# Fitting a minibinder to a ricin B lectin domain protein

A surface that mixes tyrosine rings, charged side chains and a greasy helix poses a chemical problem: a partner has to cover the nonpolar parts without leaving buried polar groups unpaired. The target here, a ricin B lectin domain-containing protein from Arthrodermataceae, presents such a surface to a helical minibinder of 82 residues. All structures and binding effects below are computed, not measured.

Target sequence: MHVASLVIALYAFAANVSAQKHPDYYTVIKNLQNGLNVTLNGTRRSVEFGAGSPCRYWKSYDAGNTKNWRYYGIAGSGYYVYLRYLKYLSGAIAQADTTAPSLFRLENDEHASYIISLETDATGQKLAWTAETNATDPRGNMIVKLRPYDRSDNQKFALTEEYINPDDC

Starting binder: EDPLPLAIASGDFETALFILRDDDVDPDAVHLFLLAVLRSDSPEAREMKARLRDALRDNVTPEQIAAMDPERRAIYDRLMAA

The predicted pose of the binder on its target:
């Protein structure tokens, strides 16, 4: 009797034959301070801010019974990447990773959405998505770092659901 | 607090399976679980991979495999690779 085996086999069924839990939509994630979208740079396979289309359309996945936790992925030509942090500490930089995502929840106020990491730092401090210039990149591009959650202006995001079928990035 | 993402993040895959069993099958939660198992090198993850390969072999038809979207198919291929 392998009920666990059945649950996993049902995953493969659910992905292909069962009704999906969500309609087909994608999320555009804009930082309100810089006015730019979180994108996948297809050439560099990196997460950075830009205007980019279709590389701004992230699939949002719900993780868990209450749908409080989500993760994000985006299709490229012949591959799929997730937004992930390899470390959970102040200054960690979002990566495009083909193997696994990081988990986030949303917290909202009257002005913005804040995107909070499931993992805290070693002291238990909450970490939030934070738009910052990549100081070591001569392009001067903006990237998504984790910083202590304090609702600073560069932690303010707007998330828009788009019901479209975007091209691969 | 939602216990499923916490169990997955901590690598407690047996607890995660138990939670998944008790609720309606949630495709995104199962997807996350599979990704986490595949990323882990722990003895628990290796055992779980073996069980998952057996279950998929027993319960998923070639037609269902051919119908998988590219994201699901990539995970399937990773899992079935030794």

Each step alters the best design so far and is compared with it. Replacements carry forward only when predicted binding improves.

## P5E/D28S

Binder Pro5, in helix 1, rests against target Gly64 and Trp69. Binder Asp28, in helix 3, lies against target Tyr61 and hydrogen-bonds to the target backbone at Asp62. Is predicted binding better after P5E/D28S, or not?

It is worse, and the pair is dropped. The variant cannot be placed reliably on the target. Either replacement could cost packing, but their effects cannot be separated.

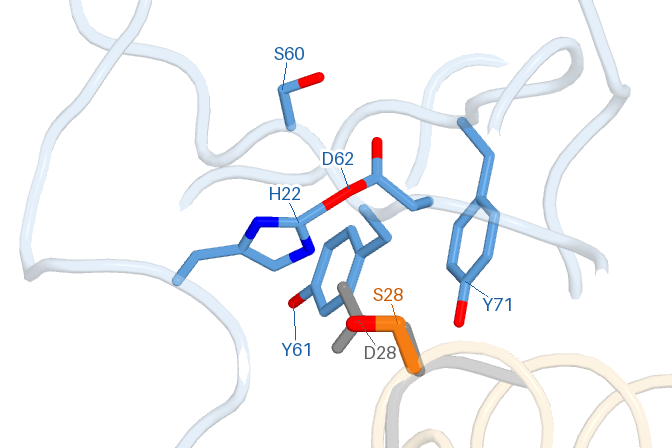
D28S, overlaid on the earlier pose, with the old side chain gray, the new one orange, and target residues including Tyr61, Asp62 and Tyr71 blue. Only one of the repeated predictions is pictured each time, with dashes for its possible hydrogen bonds; the text counts only contacts that most of the models share.

## L35N

Binder Leu35, in helix 3, sits against target Tyr82 and Pro101. What consequence does L35N have for binding?

Predicted binding becomes far weaker, and no dependable complex emerges. Asparagine is close to leucine in size, so the likely trouble is a polar amide facing two rings that favor hydrocarbon. Leucine stays.

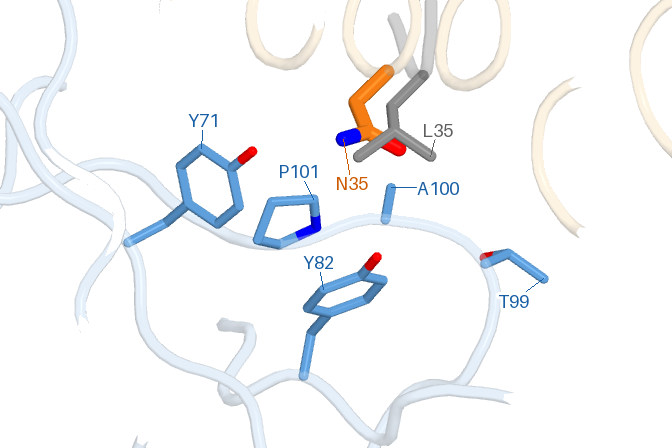
L35N beside target Tyr71, Tyr82 and Pro101.

## L4I

Binder Leu4, in helix 1, only grazes target Asn65. Does the L4I variant lose affinity?

No, predicted affinity is about the same, so leucine remains. Isoleucine makes no lasting contact, and binder Asp28 is no longer close in charge to target Asp62. This peripheral side chain probably contributes little in either form.

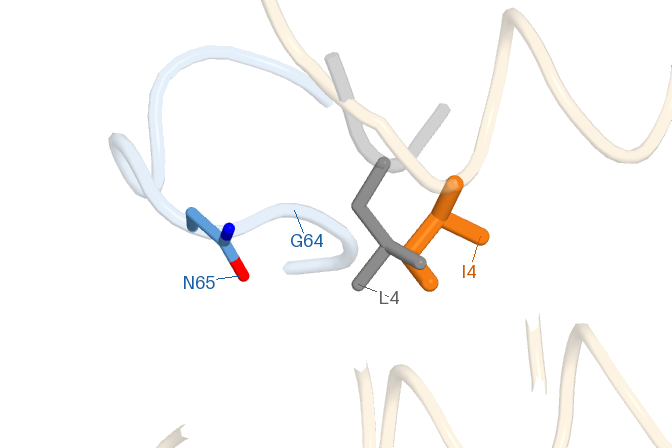
L4I near target Gly64 and Asn65.

## E71Y

Binder Glu71, in helix 6, hydrogen-bonds to target Tyr61 and Tyr82 and touches target Tyr80. Is E71Y better, worse or a tie?

Far worse in the prediction, with no trustworthy bound arrangement. A carboxylate is a good acceptor for tyrosine hydroxyls, and a bulky ring presumably cannot reproduce those bonds. Glutamate stays.

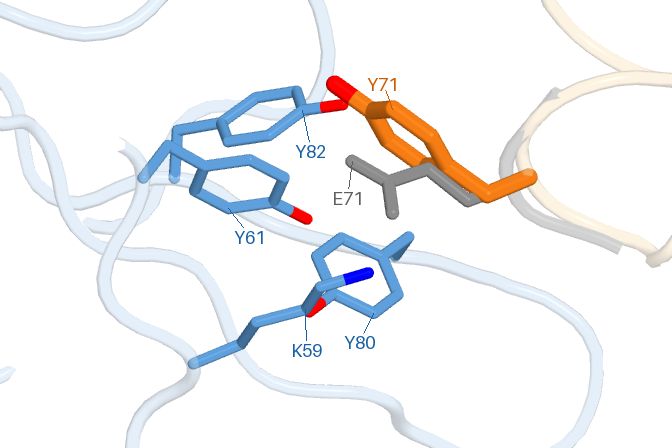
E71Y, overlaid on the earlier pose, with target Lys59, Tyr61, Tyr80 and Tyr82.

## D28Y

Binder Asp28 bonds to the backbone of target Asp62, yet also lies near that residue's negative charge. Is modelled binding better after D28Y, or not?

It is worse, and aspartate is retained. The variant's placement is uncertain. Any relief from charge repulsion seems to be outweighed by the lost backbone bond or by crowding from the ring.

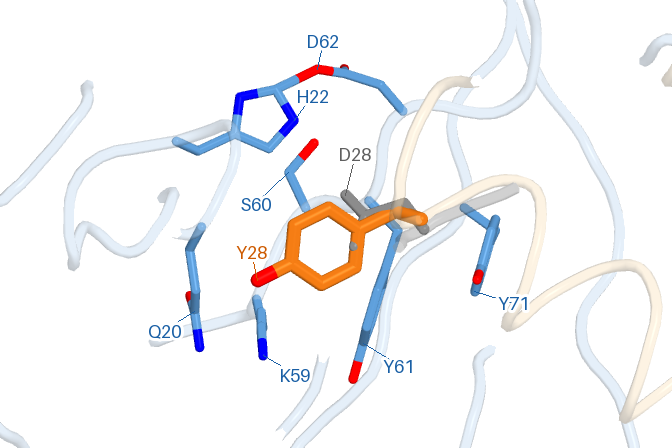
D28Y, overlaid on the earlier pose, among target Tyr61, Asp62 and Tyr71.

## L35F/M68L

Binder Leu35 contacts target Tyr82 and Pro101, while binder Met68, in a loop, brushes target Ala12. What does L35F/M68L do to binding?

Computed binding becomes weaker, without a well-defined complex, and neither replacement is kept. Phenylalanine may be too large for leucine's niche, although M68L could share the blame.

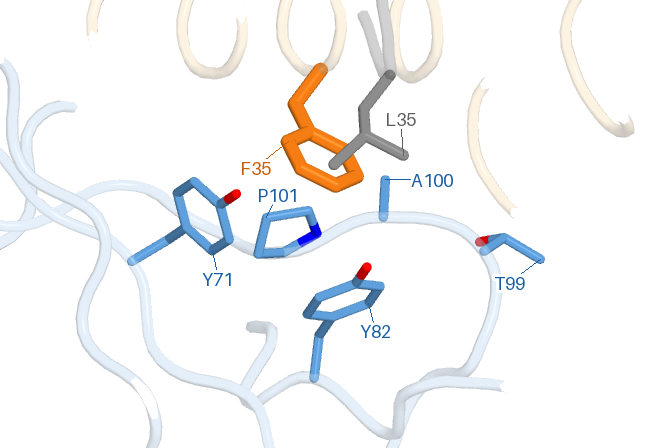
L35F with target Tyr82, Ala100 and Pro101.

## F33P

Binder Phe33 lies within helix 3 and has no persistent contact with the target. Does the F33P variant lose affinity?

Yes, predicted affinity falls sharply, and phenylalanine stays. No reliable binding geometry is found. Proline lacks the backbone amide hydrogen that a helix needs, so it probably distorts the segment presenting binder His31, Leu32 and Leu35.

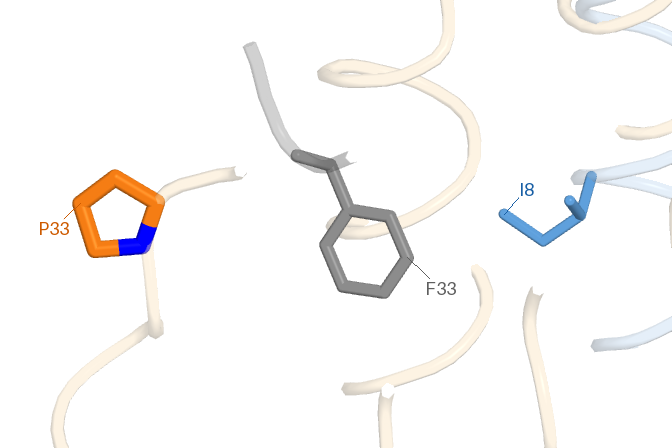
F33P, overlaid on the earlier pose, with target Ile8.

## R39H/L56F

Binder Arg39, in helix 3, lies against target Ala100 and Arg84, bringing positive charges together. Binder Leu56, in helix 4, just reaches target Ile8. Which describes R39H/L56F: better, worse or a tie?

Better, as predicted, and this becomes the best design so far. Binder His39 keeps the packing and adds hydrogen bonds to target Arg84 and Thr99. Binder Phe56 settles against Ala9 and Phe13 on the target's hydrophobic helix. Reduced repulsion and fuller nonpolar contact are both plausible causes, and this step isolates neither.

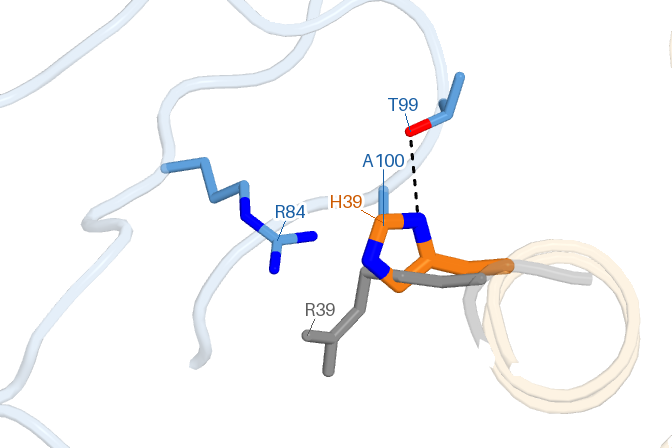
R39H beside target Arg84, Thr99 and Ala100.

## E71K

In this design, binder Glu71 forms a salt bridge with target Lys59 as well as its bonds to target Tyr61 and Tyr82. Is predicted binding better after E71K, or not?

It is far worse, with no credible placement, so glutamate remains. Lysine cannot accept those hydrogen bonds and would face another positive charge. Together with E71Y, this suggests that the site needs the carboxylate itself.

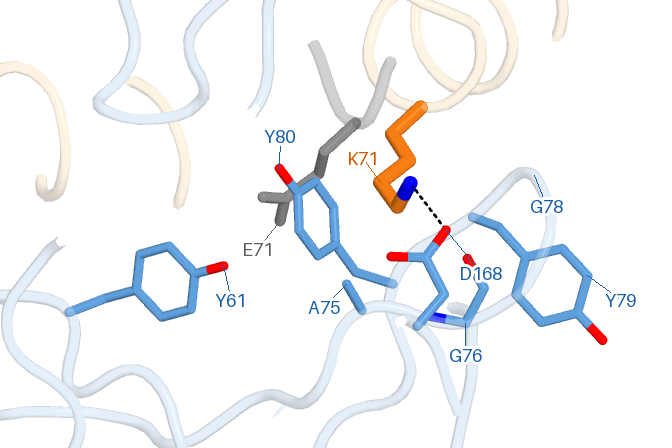
E71K with target Tyr61, Tyr79, Tyr80 and Asp168.

## P5V

Binder Pro5 now touches only target Trp69. What consequence does P5V have for binding?

Predicted binding becomes stronger, and valine is carried forward. It contacts target Leu118 as well as Trp69, while binder Asp2 and Leu4 gain contacts with the target's Gly64–Asn65 loop, including a hydrogen bond from the Leu4 backbone. The branched side chain probably fills this patch better and helps its neighbors settle.

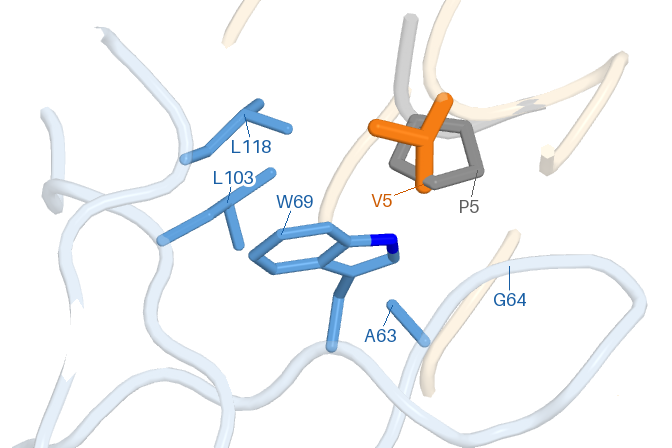
P5V among target Trp69, Leu103 and Leu118.

## R72S

Binder Arg72, in helix 6, leans on target Asn16 and sits near positively charged target Lys59. Does the R72S variant lose affinity?

Yes, computed affinity is lost, and arginine stays. The binder shifts, serine meets target Phe13, and binder Phe56 leaves target Ala9. Arginine's long side chain may steady the binder's position enough to offset the nearby like charge.

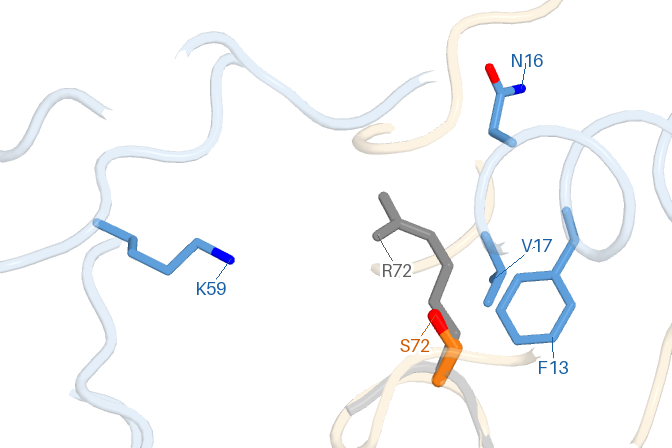
R72S with target Phe13, Asn16, Val17 and Lys59.

## D26T/L35Y

Binder Asp26, in the loop before helix 3, forms a salt bridge with target Lys67. Binder Leu35 still rests on target Tyr82 and Pro101. Does D26T/L35Y rank better, worse or level?

Far worse by prediction, and both replacements are discarded. The bound arrangement is unresolved. Tyrosine's bulk and hydroxyl are plausible culprits, given the other losses at position 35, but threonine's part is unknown.

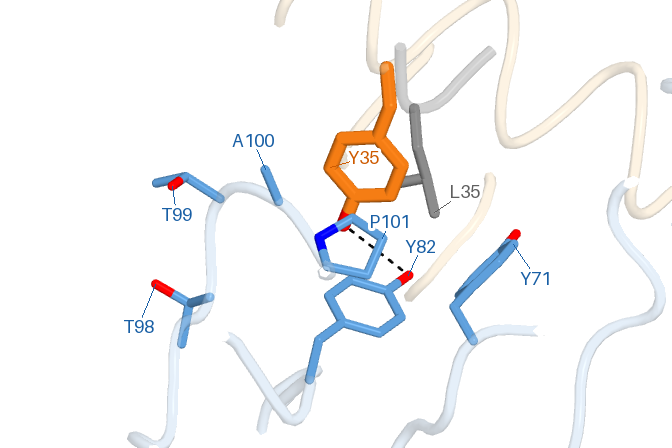
L35Y near target Tyr71, Tyr82 and Pro101.

## R21H/F56I

Binder Arg21, in helix 2, contacts target Ala4 and Ile8, and binder Phe56 contacts target Ala9 and Phe13. Is modelled binding better after R21H/F56I, or not?

No better; it is essentially unchanged, and the pair is not adopted. Histidine finds target Val3, and isoleucine finds target Ile8. The hydrophobic helix appears to offer alternative resting places, though opposing effects could also cancel.

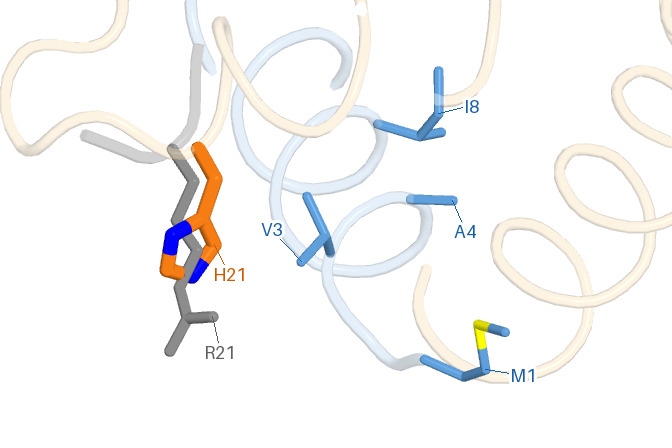
R21H with target Met1, Val3, Ala4 and Ile8.

## D26N/H39Y

Binder Asp26 pairs with target Lys67, while binder His39 hydrogen-bonds to target Arg84 and Thr99. How does D26N/H39Y affect binding?

Predicted binding weakens, so neither is kept. Asparagine trades the salt bridge for a bond to the backbone of target Asp62, and tyrosine bonds to target Arg84 but not Thr99. The binder moves, and its His31 loses packing with target Tyr61 and a hydrogen bond to target Tyr71. The larger ring may displace helix 3, but either replacement could be responsible.

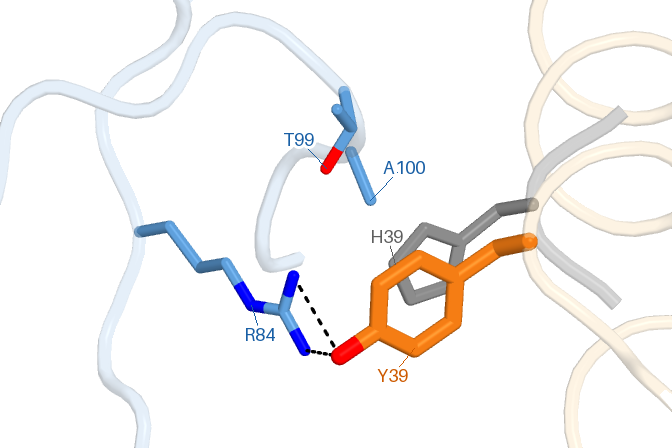
H39Y beside target Arg84, Thr99 and Ala100.

## R21V

Binder Arg21 lies along target Ala4 and Ile8. Does the R21V variant lose affinity?

No, expected affinity is roughly preserved, and without a gain arginine remains. Valine touches target Val7, and binder Asn59 picks up target Ile8. As R21H/F56I also suggests, position 21 seems tolerant of quite different side chains.

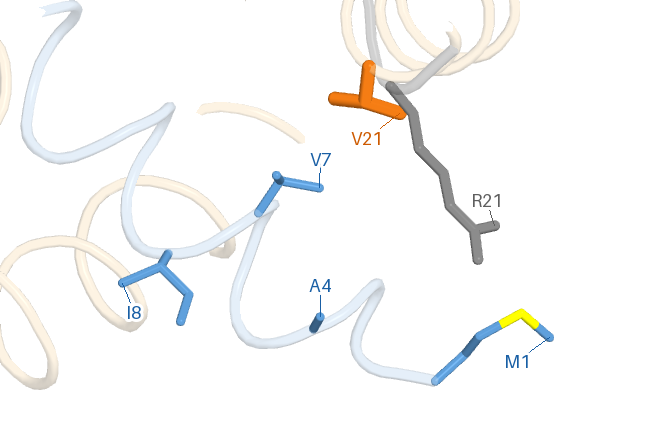
R21V with target Ala4, Val7 and Ile8.

## D26G

Binder Asp26 holds its salt bridge to target Lys67. Is D26G better, worse or a tie?

Better in the prediction, and glycine is kept. It only skims target Lys67, and binder Ala55 loses contact with target Leu6, so the contacts do not explain the gain. Exposed salt bridges are often worth little, and glycine may let the loop enter helix 3 with less strain.

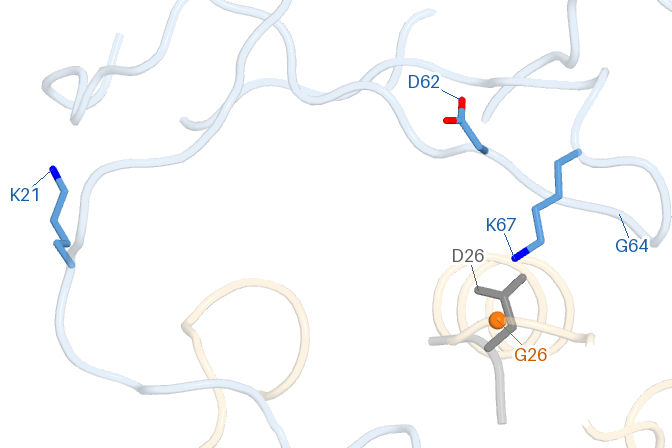
D26G near target Asp62, Gly64 and Lys67.

## What this target wants from a binder

The best design overall carries P5V/D26G/R39H/L56F. It is predicted to bind far better than the start, and its interface is modelled with confidence.

Final binder: EDPLVLAIASGDFETALFILRDDDVGPDAVHLFLLAVLHSDSPEAREMKARLRDAFRDNVTPEQIAAMDPERRAIYDRLMAA

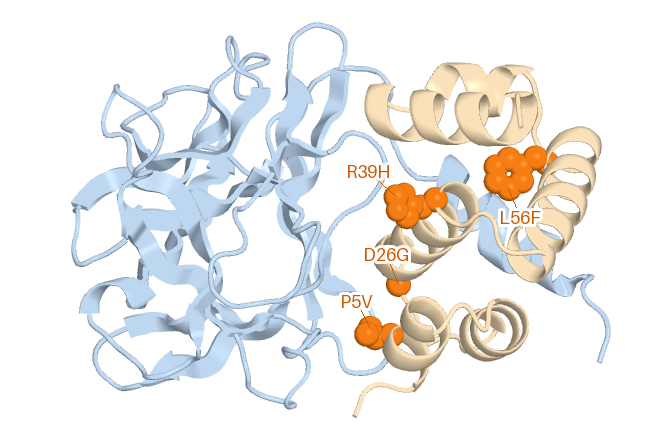
The whole final complex, with the target pale blue, the binder pale orange and side chains that differ from the start as orange spheres.

The predictions favor an unbroken helix 3 laid across the target's tyrosines. On the binder, that means a compact Asp28 bonding to the target backbone and a medium-sized, aliphatic Leu35 against target Tyr82 and Pro101. Binder His31 and Leu32 also engage this face, though neither is varied here. From helix 6, the predictions favor the binder's Glu71 carboxylate for target Tyr61 and Tyr82, with the long Arg72 beside it.

Around this core, they favor a small branched hydrophobe at binder position 5 and glycine at 26. They also favor a hydrogen-bonding histidine at 39 together with a nonpolar residue at 56, a benefit seen only as a pair. Binder positions 4 and 21 appear more forgiving.

The choices to avoid, by these predictions, are proline inside helix 3, tyrosine at 28, tyrosine or lysine at 71, serine at 72, and a polar or, probably, an aromatic side chain at 35.